# Minibinder candidates against a LytTr domain

The target was a LytTr DNA-binding domain protein from Carnobacterium.

Target sequence: MRIRIEEDVSNDEELEVTIHCQSINEEVEALIQLLETQEESIPVFKEKKIKQLSLKDIFYFETVDNKTFVYSATEVYQTNLKLYELEVRLTNSYFIRTSKSLILNILKIEHVTPAFNSRFEAKLENNETIIISRKFAPLLKKKLEI

Starting binder: DLEEDLEALIASMSRVAKRIAKKDPRFGEIIELLEALDAEKAEELFEEFSKEYEDNPEVIFARKLLERYKKLVARLRQ

Co-folded model of the target and the binder:
């Protein structure tokens, strides 16, 4: 298998993978399956409809009374995944715990401002503000290298 | 710290109320009541406005937060 990488700084489209092969065999199918697992999503529901929501569209998860809500830029969904399950599943991602009840996608942060009592305020790209509690501030600082 | 917990809860409720208000502006009035710590009026209007949105996740989330908000406001006034 040969791998070629082309960089085009003017290209603002999604990552593209092209497989050149004589036939779609078991090796090609295994590669496709591996690539599809890179596009992570979680099951969510809204108004009795179930769908897969891509992690790249998620701003944060927030829980109340052991129910987990999933926030995109403009929409809110529910998931049956618990916060601890999400934390484990998202360990190597850009999602960090910011309070007892919230997991934030740090890629959606526009900027961070210090706040009272060793907290931080994170302004998100959709103009919302998330408070990072004192207990979780060290994790945010480590992730953002600040 | 009771004040810190209340601040965090108001922030969460304000975020979700603002999302709902974009779809139904009546919910905008509730934001002002929450900031004024008028828990009883906020609940009264919320229940009135939310009747047609029982399955809406934003409304479900807000209702659960409102219950916690009421308890914290009551404790602060003691």
């Amino acid at each position: 298998m040969r791998i070629r990488i082309e960089e085009d700084v003017s290209n603002d489209e999604e990552l593209e993978v092209t497989i050149h092969c004589q036939s779609i065999n078991e090796e090609v199918e295994a590669l496709i399956q591996l690539l599809e697992t890179q596009e992570e999503s979680i099951p969510v529901f809204k108004e009795k409809k179930i769908k897969q929501l891509s992690l790249k569209d998620i701003f944060y998860f927030e829980t109340v009374d052991n129910k987990t809500f999933v926030y995109s830029a403009t929409e809110v969904y529910q998931t049956n995944l618990k916060l601890y399950e999400l934390e484990v599943r998202l360990t190597n991602s850009y999602f960090i715990r910011t309070s007892k009840s919230l997991i934030l996608n740090i890629l959606k942060i526009e900027h961070v401002t210090p706040a009272f009592n060793s907290r931080f305020e994170a302004k998100l790209e959709n103009n919302e503000t998330i408070i990072i509690s004192r207990k979780f501030a060290p994790l945010l600082k480590k992730k953002l290298e600040i | 710290d009771l004040e810190e917990d209340l601040e965090a809860l108001i922030a969460s409720m304000s975020r979700v109320a603002k999302r709902i208000a974009k779809k139904d502006p009546r919910f905008g009035e509730i934001i002002e009541l929450l900031e004024a710590l008028d828990a009883e009026k906020a609940e009264e209007l919320f229940e009135e406005f939310s009747k047609e949105y029982e399955d809406n996740p934003e409304v479900i989330f807000a209702r659960k937060l409102l219950e916690r908000y009421k308890k914290l406001v009551a404790r602060l006034r003691q």

All structures and effects on binding described here were predicted by computer, not measured.

## The binder's contact helices and loop

The first candidate carried E58K, and predicted binding fell sharply. In the binder's helix 4, E58 had rested against target V76. With lysine there, the complex could not be modelled reliably, so the cost could not be traced to any contact.

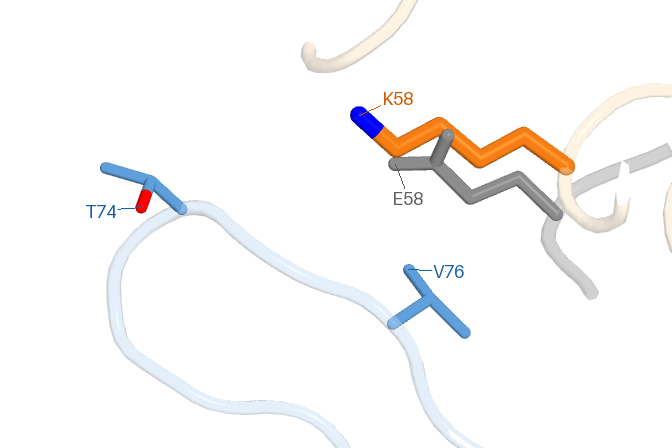
E58K near target T74 and V76, with the old side chain in gray, the new one in orange and target residues in blue. The close-ups each come from a single predicted structure, whose polar contacts are dashed; some don't hold up in repeat predictions, and the text doesn't count them.

With R15L included, the binder was expected to fall far short of the starting design. R15, in helix 1, had formed a salt bridge with target E62, hydrogen-bonded to Y60 and the T129 backbone, and lain against Y60, E128 and I130. Leucine can make none of those polar bonds, which may explain why no dependable binding arrangement emerged.

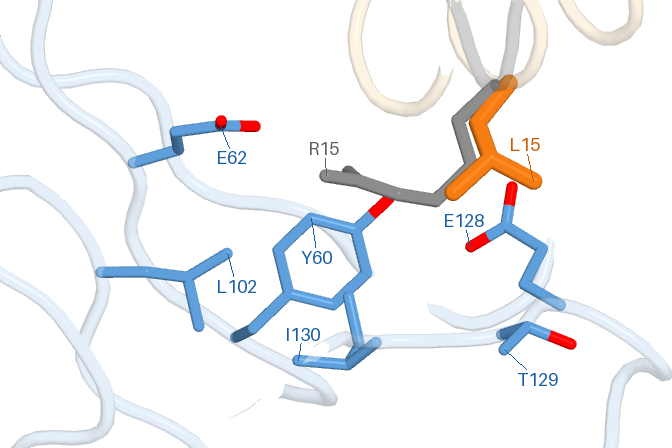
R15L laid onto the earlier design's pose, with target Y60, E62, E128 and I130.

Introducing N56S greatly tightened predicted binding, and the change was carried forward. This loop residue only grazed target E47, whether asparagine or serine, and the only new contact was a potentially repulsive one between binder E58 and target E75. The contacts did not explain the gain.

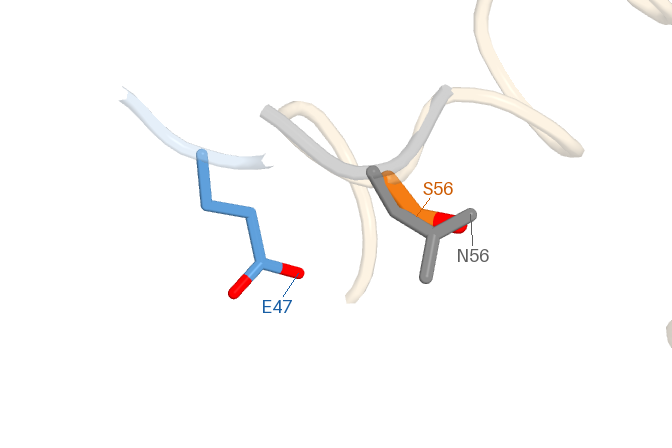
N56S beside target E47.

For K64R, computed binding went down relative to the new best design. Both side chains sat in helix 4 against target V64, D65 and K67. Arginine added a salt bridge to D65 but also brought its positive charge near K67, which may have outweighed the benefit.

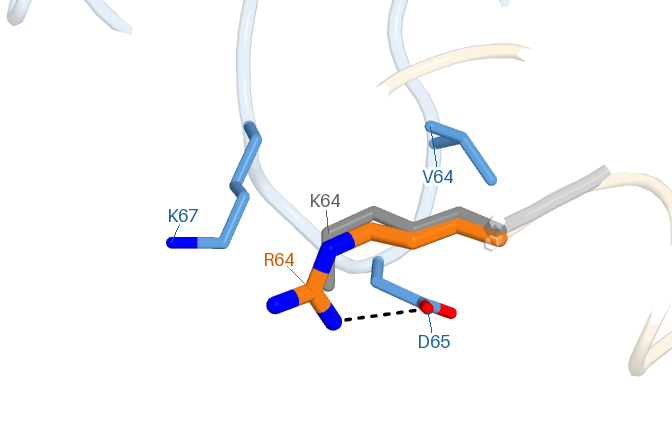
K64R with target V64, D65 and K67.

## The arginines of helix 1

A binder containing R19V was predicted to trail the best design so far by a wide margin. R19 had leaned on target Y71, hydrogen-bonded to the S72 backbone and paired with E128. Valine, short and nonpolar, presumably could not span these partners, and its complex was too uncertain to interpret.

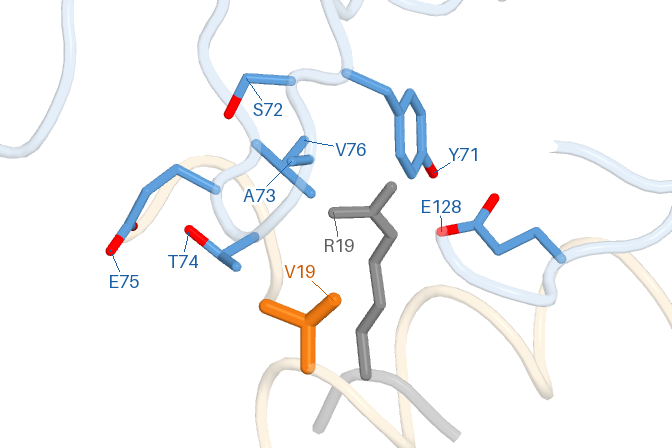
R19V with target Y71, S72, V76 and E128.

Built into the same design, R19N also loosened modelled binding severely, again with no trustworthy placement on the target. Asparagine can donate hydrogen bonds, so polarity alone seemed insufficient without arginine's reach or charge.

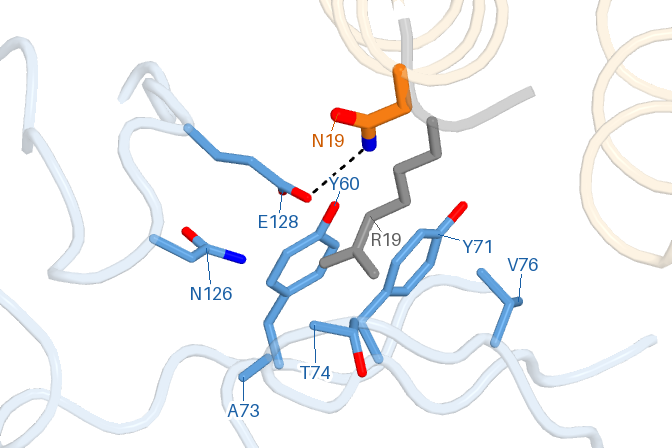
R19N with target Y71, N126 and E128.

R15Y sent predicted binding steeply downward, and the binder's position became uncertain. Tyrosine offers a broad surface and a hydroxyl, but it cannot reproduce the salt bridge to target E62, a plausible reason for the loss.

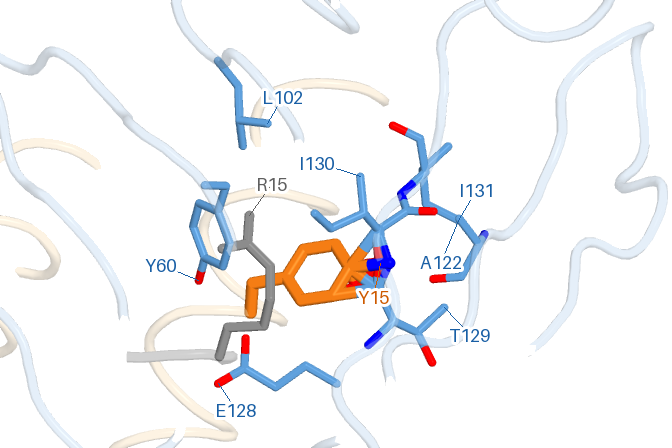
R15Y with target Y60, E128 and I130.

## Helix 4 against the target's strands

The candidate with P57S was expected to bind far more weakly than the best design so far. Binder P57 had nestled among target K46, F69, V76 and Y77, whereas serine kept only V76. New contacts elsewhere, including a salt bridge from binder E58 to target K46, apparently did not make up for the lost nonpolar packing.

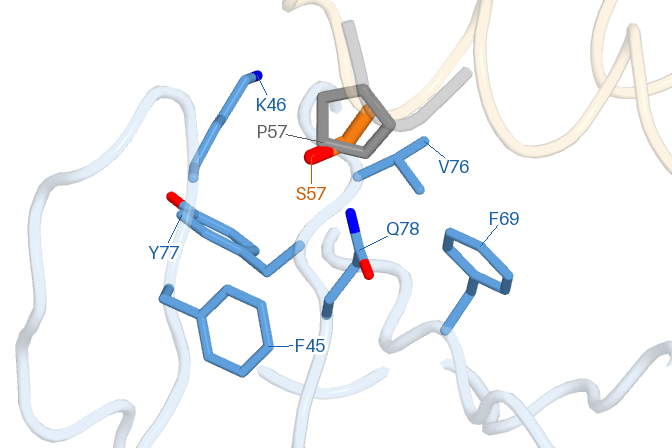
P57S with target K46, F69, V76 and Y77.

Introducing F61P greatly weakened computed binding. The binder's phenylalanine had covered target E62, V64, F69 and Y71; proline reached only F69, and binder P57 lost its contacts with F69 and Y77. Besides removing an aromatic ring, a proline this far into the helix may have distorted the backbone.

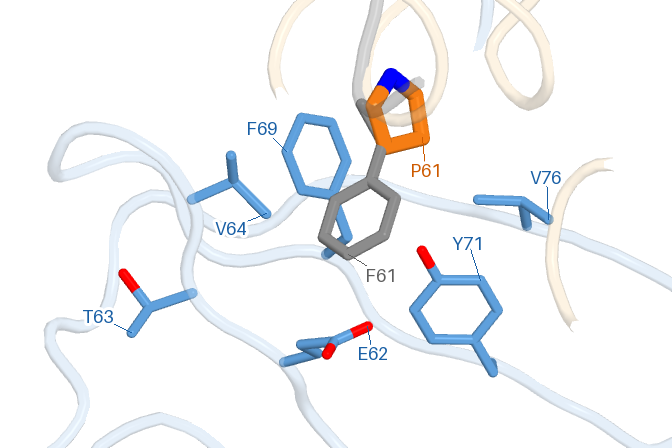
F61P with target E62, V64, F69 and Y71.

For P57L, predicted binding declined. Leucine still touched target K46 and Y77 but not F69 or V76, and binder I60 also came away from F69. Its smaller penalty than serine's suggested that nonpolar character helped, although proline's compact shape seemed to fit better.

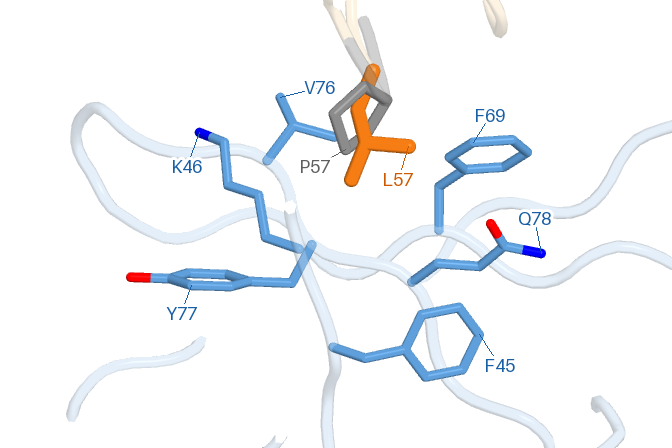
P57L with target K46, F69, V76 and Y77.

With F61H, the binder was predicted to outbind the best design so far, and the change was kept alongside N56S. Histidine preserved the packing on target E62, V64, F69 and Y71 and added a hydrogen bond to Y71, the likeliest source of the gain. Elsewhere, binder R68 met target V64 and binder E58 was no longer close to target E75, although binder P57 lost touch with target F69.

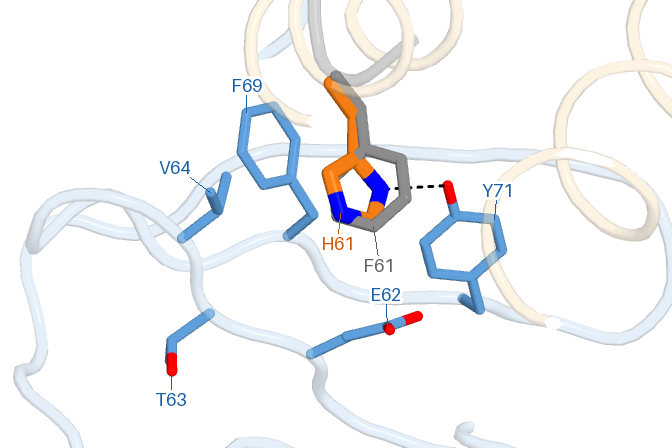
F61H with target E62, V64, F69 and Y71.

## Around target V76 and E128

Added to the N56S/F61H design, R19Y loosened predicted binding. Tyrosine kept the contacts with target Y71 and the S72 backbone, spread across T74, E75 and V76, and hydrogen-bonded to N126 and E128. However, the E128 salt bridge was gone, binder R15 let go of target Y60, and binder H61 left target V64. A large polar side chain seemed a partial substitute for arginine, perhaps at its neighbours' expense.

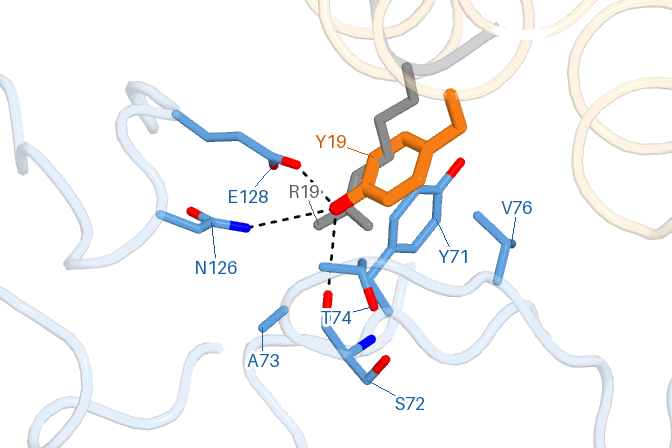
R19Y with target Y71, S72, N126 and E128.

E58F lowered computed binding drastically. Although the binder's glutamate had only packed against the nonpolar target V76, a hydrophobic replacement yielded no credible complex. That one contact did not account for the position's sensitivity.

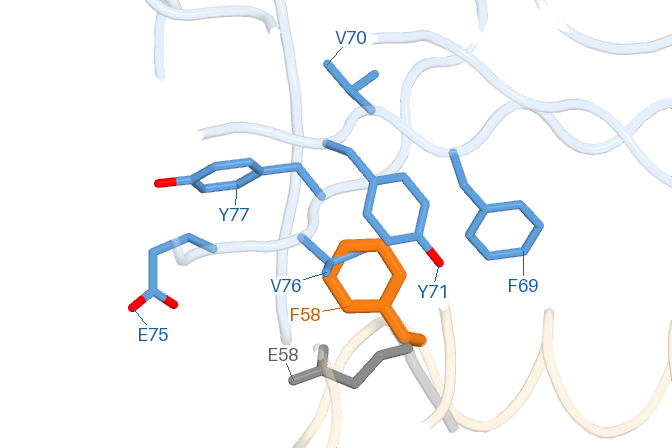
E58F laid onto the earlier design's pose, with target Y71, E75 and V76.

Carrying R15H, the binder was expected to lag far behind the best design so far, and it could not be placed with any certainty. Histidine is shorter than arginine and usually neutral. Like leucine and tyrosine, it probably could not pair with target E62 while also reaching Y60 and I130.

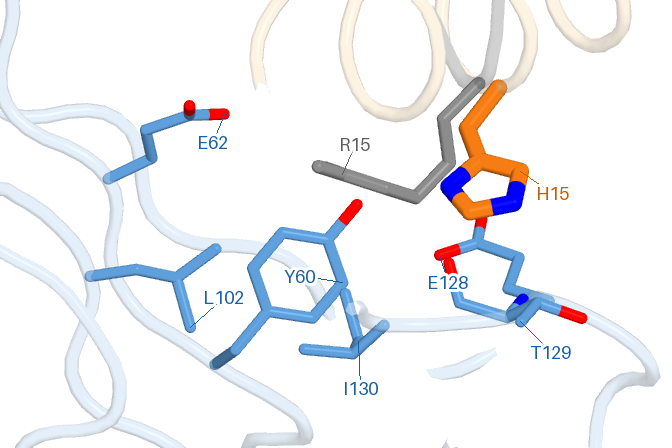
R15H with target Y60, E62, E128 and I130.

Introducing P57R markedly weakened modelled binding. Arginine retained target V76 and Y77 and gained a hydrogen bond to Q78, but lost the packing on K46. Together with serine and leucine, it suggested that this site favored a compact, nonpolar ring at the start of helix 4.

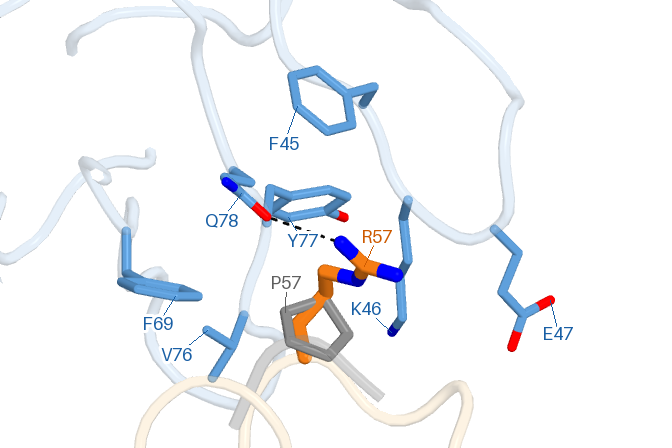
P57R with target K46, V76, Y77 and Q78.

## Helix 4 beside target F69 and V76

For H61Y, predicted binding dropped a long way. Tyrosine packed on the same target residues as histidine, but its hydrogen bond went to E62 instead of Y71. Binder E4 also lost its salt bridge to target R134, and binder R15 its packing on target Y60. Since phenylalanine had been tolerated, the added hydroxyl may have shifted the binder's seating.

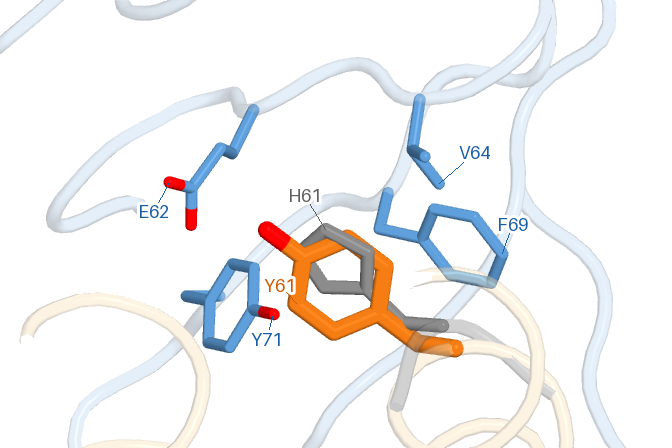
H61Y with target E62, V64, F69 and Y71.

With I60Q, the binder was predicted to underperform the best design so far. Both side chains touched target F69, and no other contact changed. A polar amide was presumably a poorer partner for that aromatic ring than isoleucine.

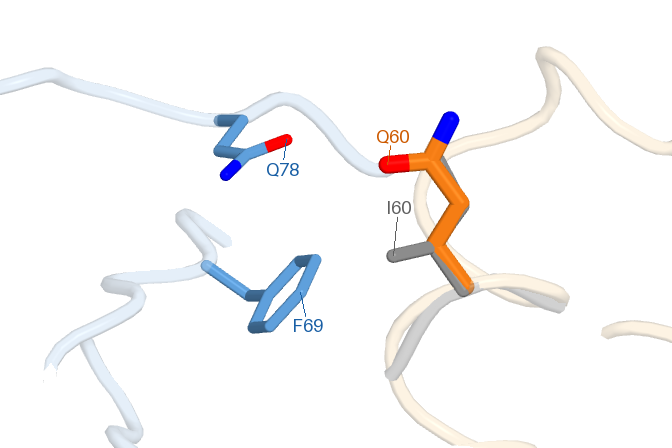
I60Q with target F69 and Q78.

Placed in the same design, E58R loosened computed binding substantially. Arginine kept the packing on target V76 and gained a salt bridge to E75 and a hydrogen bond to the T74 backbone, but it sat near the positive K46. Repulsion may have contributed, though it could not explain the phenylalanine result. All the replacements tried removed a negative charge, which may have mattered more than the contacts showed.

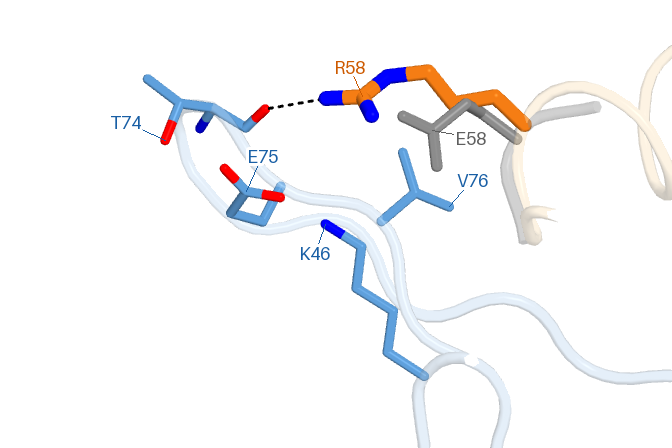
E58R with target K46, T74, E75 and V76.

## What the target wants from a binder

The best design overall was N56S/F61H, with a confidently modelled interface and far stronger predicted binding than the start.

Final binder: DLEEDLEALIASMSRVAKRIAKKDPRFGEIIELLEALDAEKAEELFEEFSKEYEDSPEVIHARKLLERYKKLVARLRQ

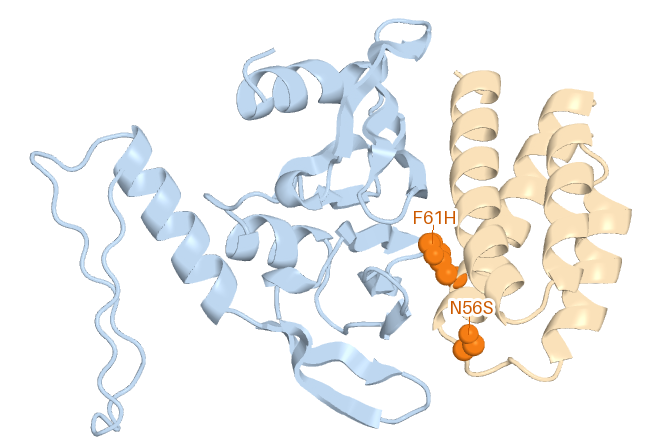
The final complex, with the target in pale blue, the binder in pale orange and side chains that differ from the start as orange spheres.

In helix 1, the predictions favored long, positive side chains: R15 paired with target E62 beside Y60, and R19 paired with target E128 beside Y71. Binder E4, E7 and S12 made further polar contacts with target R134, R119 and E62, respectively, but were never varied.

In and just before helix 4, they favored serine over asparagine at 56, compact proline at 57, glutamate at 58 and nonpolar isoleucine at 60. Position 61 did best with histidine, a small aromatic ring able to hydrogen-bond to target Y71, and lysine was preferred to arginine at 64, near target K67.

The predictions argued against neutral replacements for either helix 1 arginine, positive or aromatic residues at 58, and proline or tyrosine at 61. Extra contacts were a poor guide on their own: several candidates gained a salt bridge or hydrogen bond and were still predicted to bind more weakly.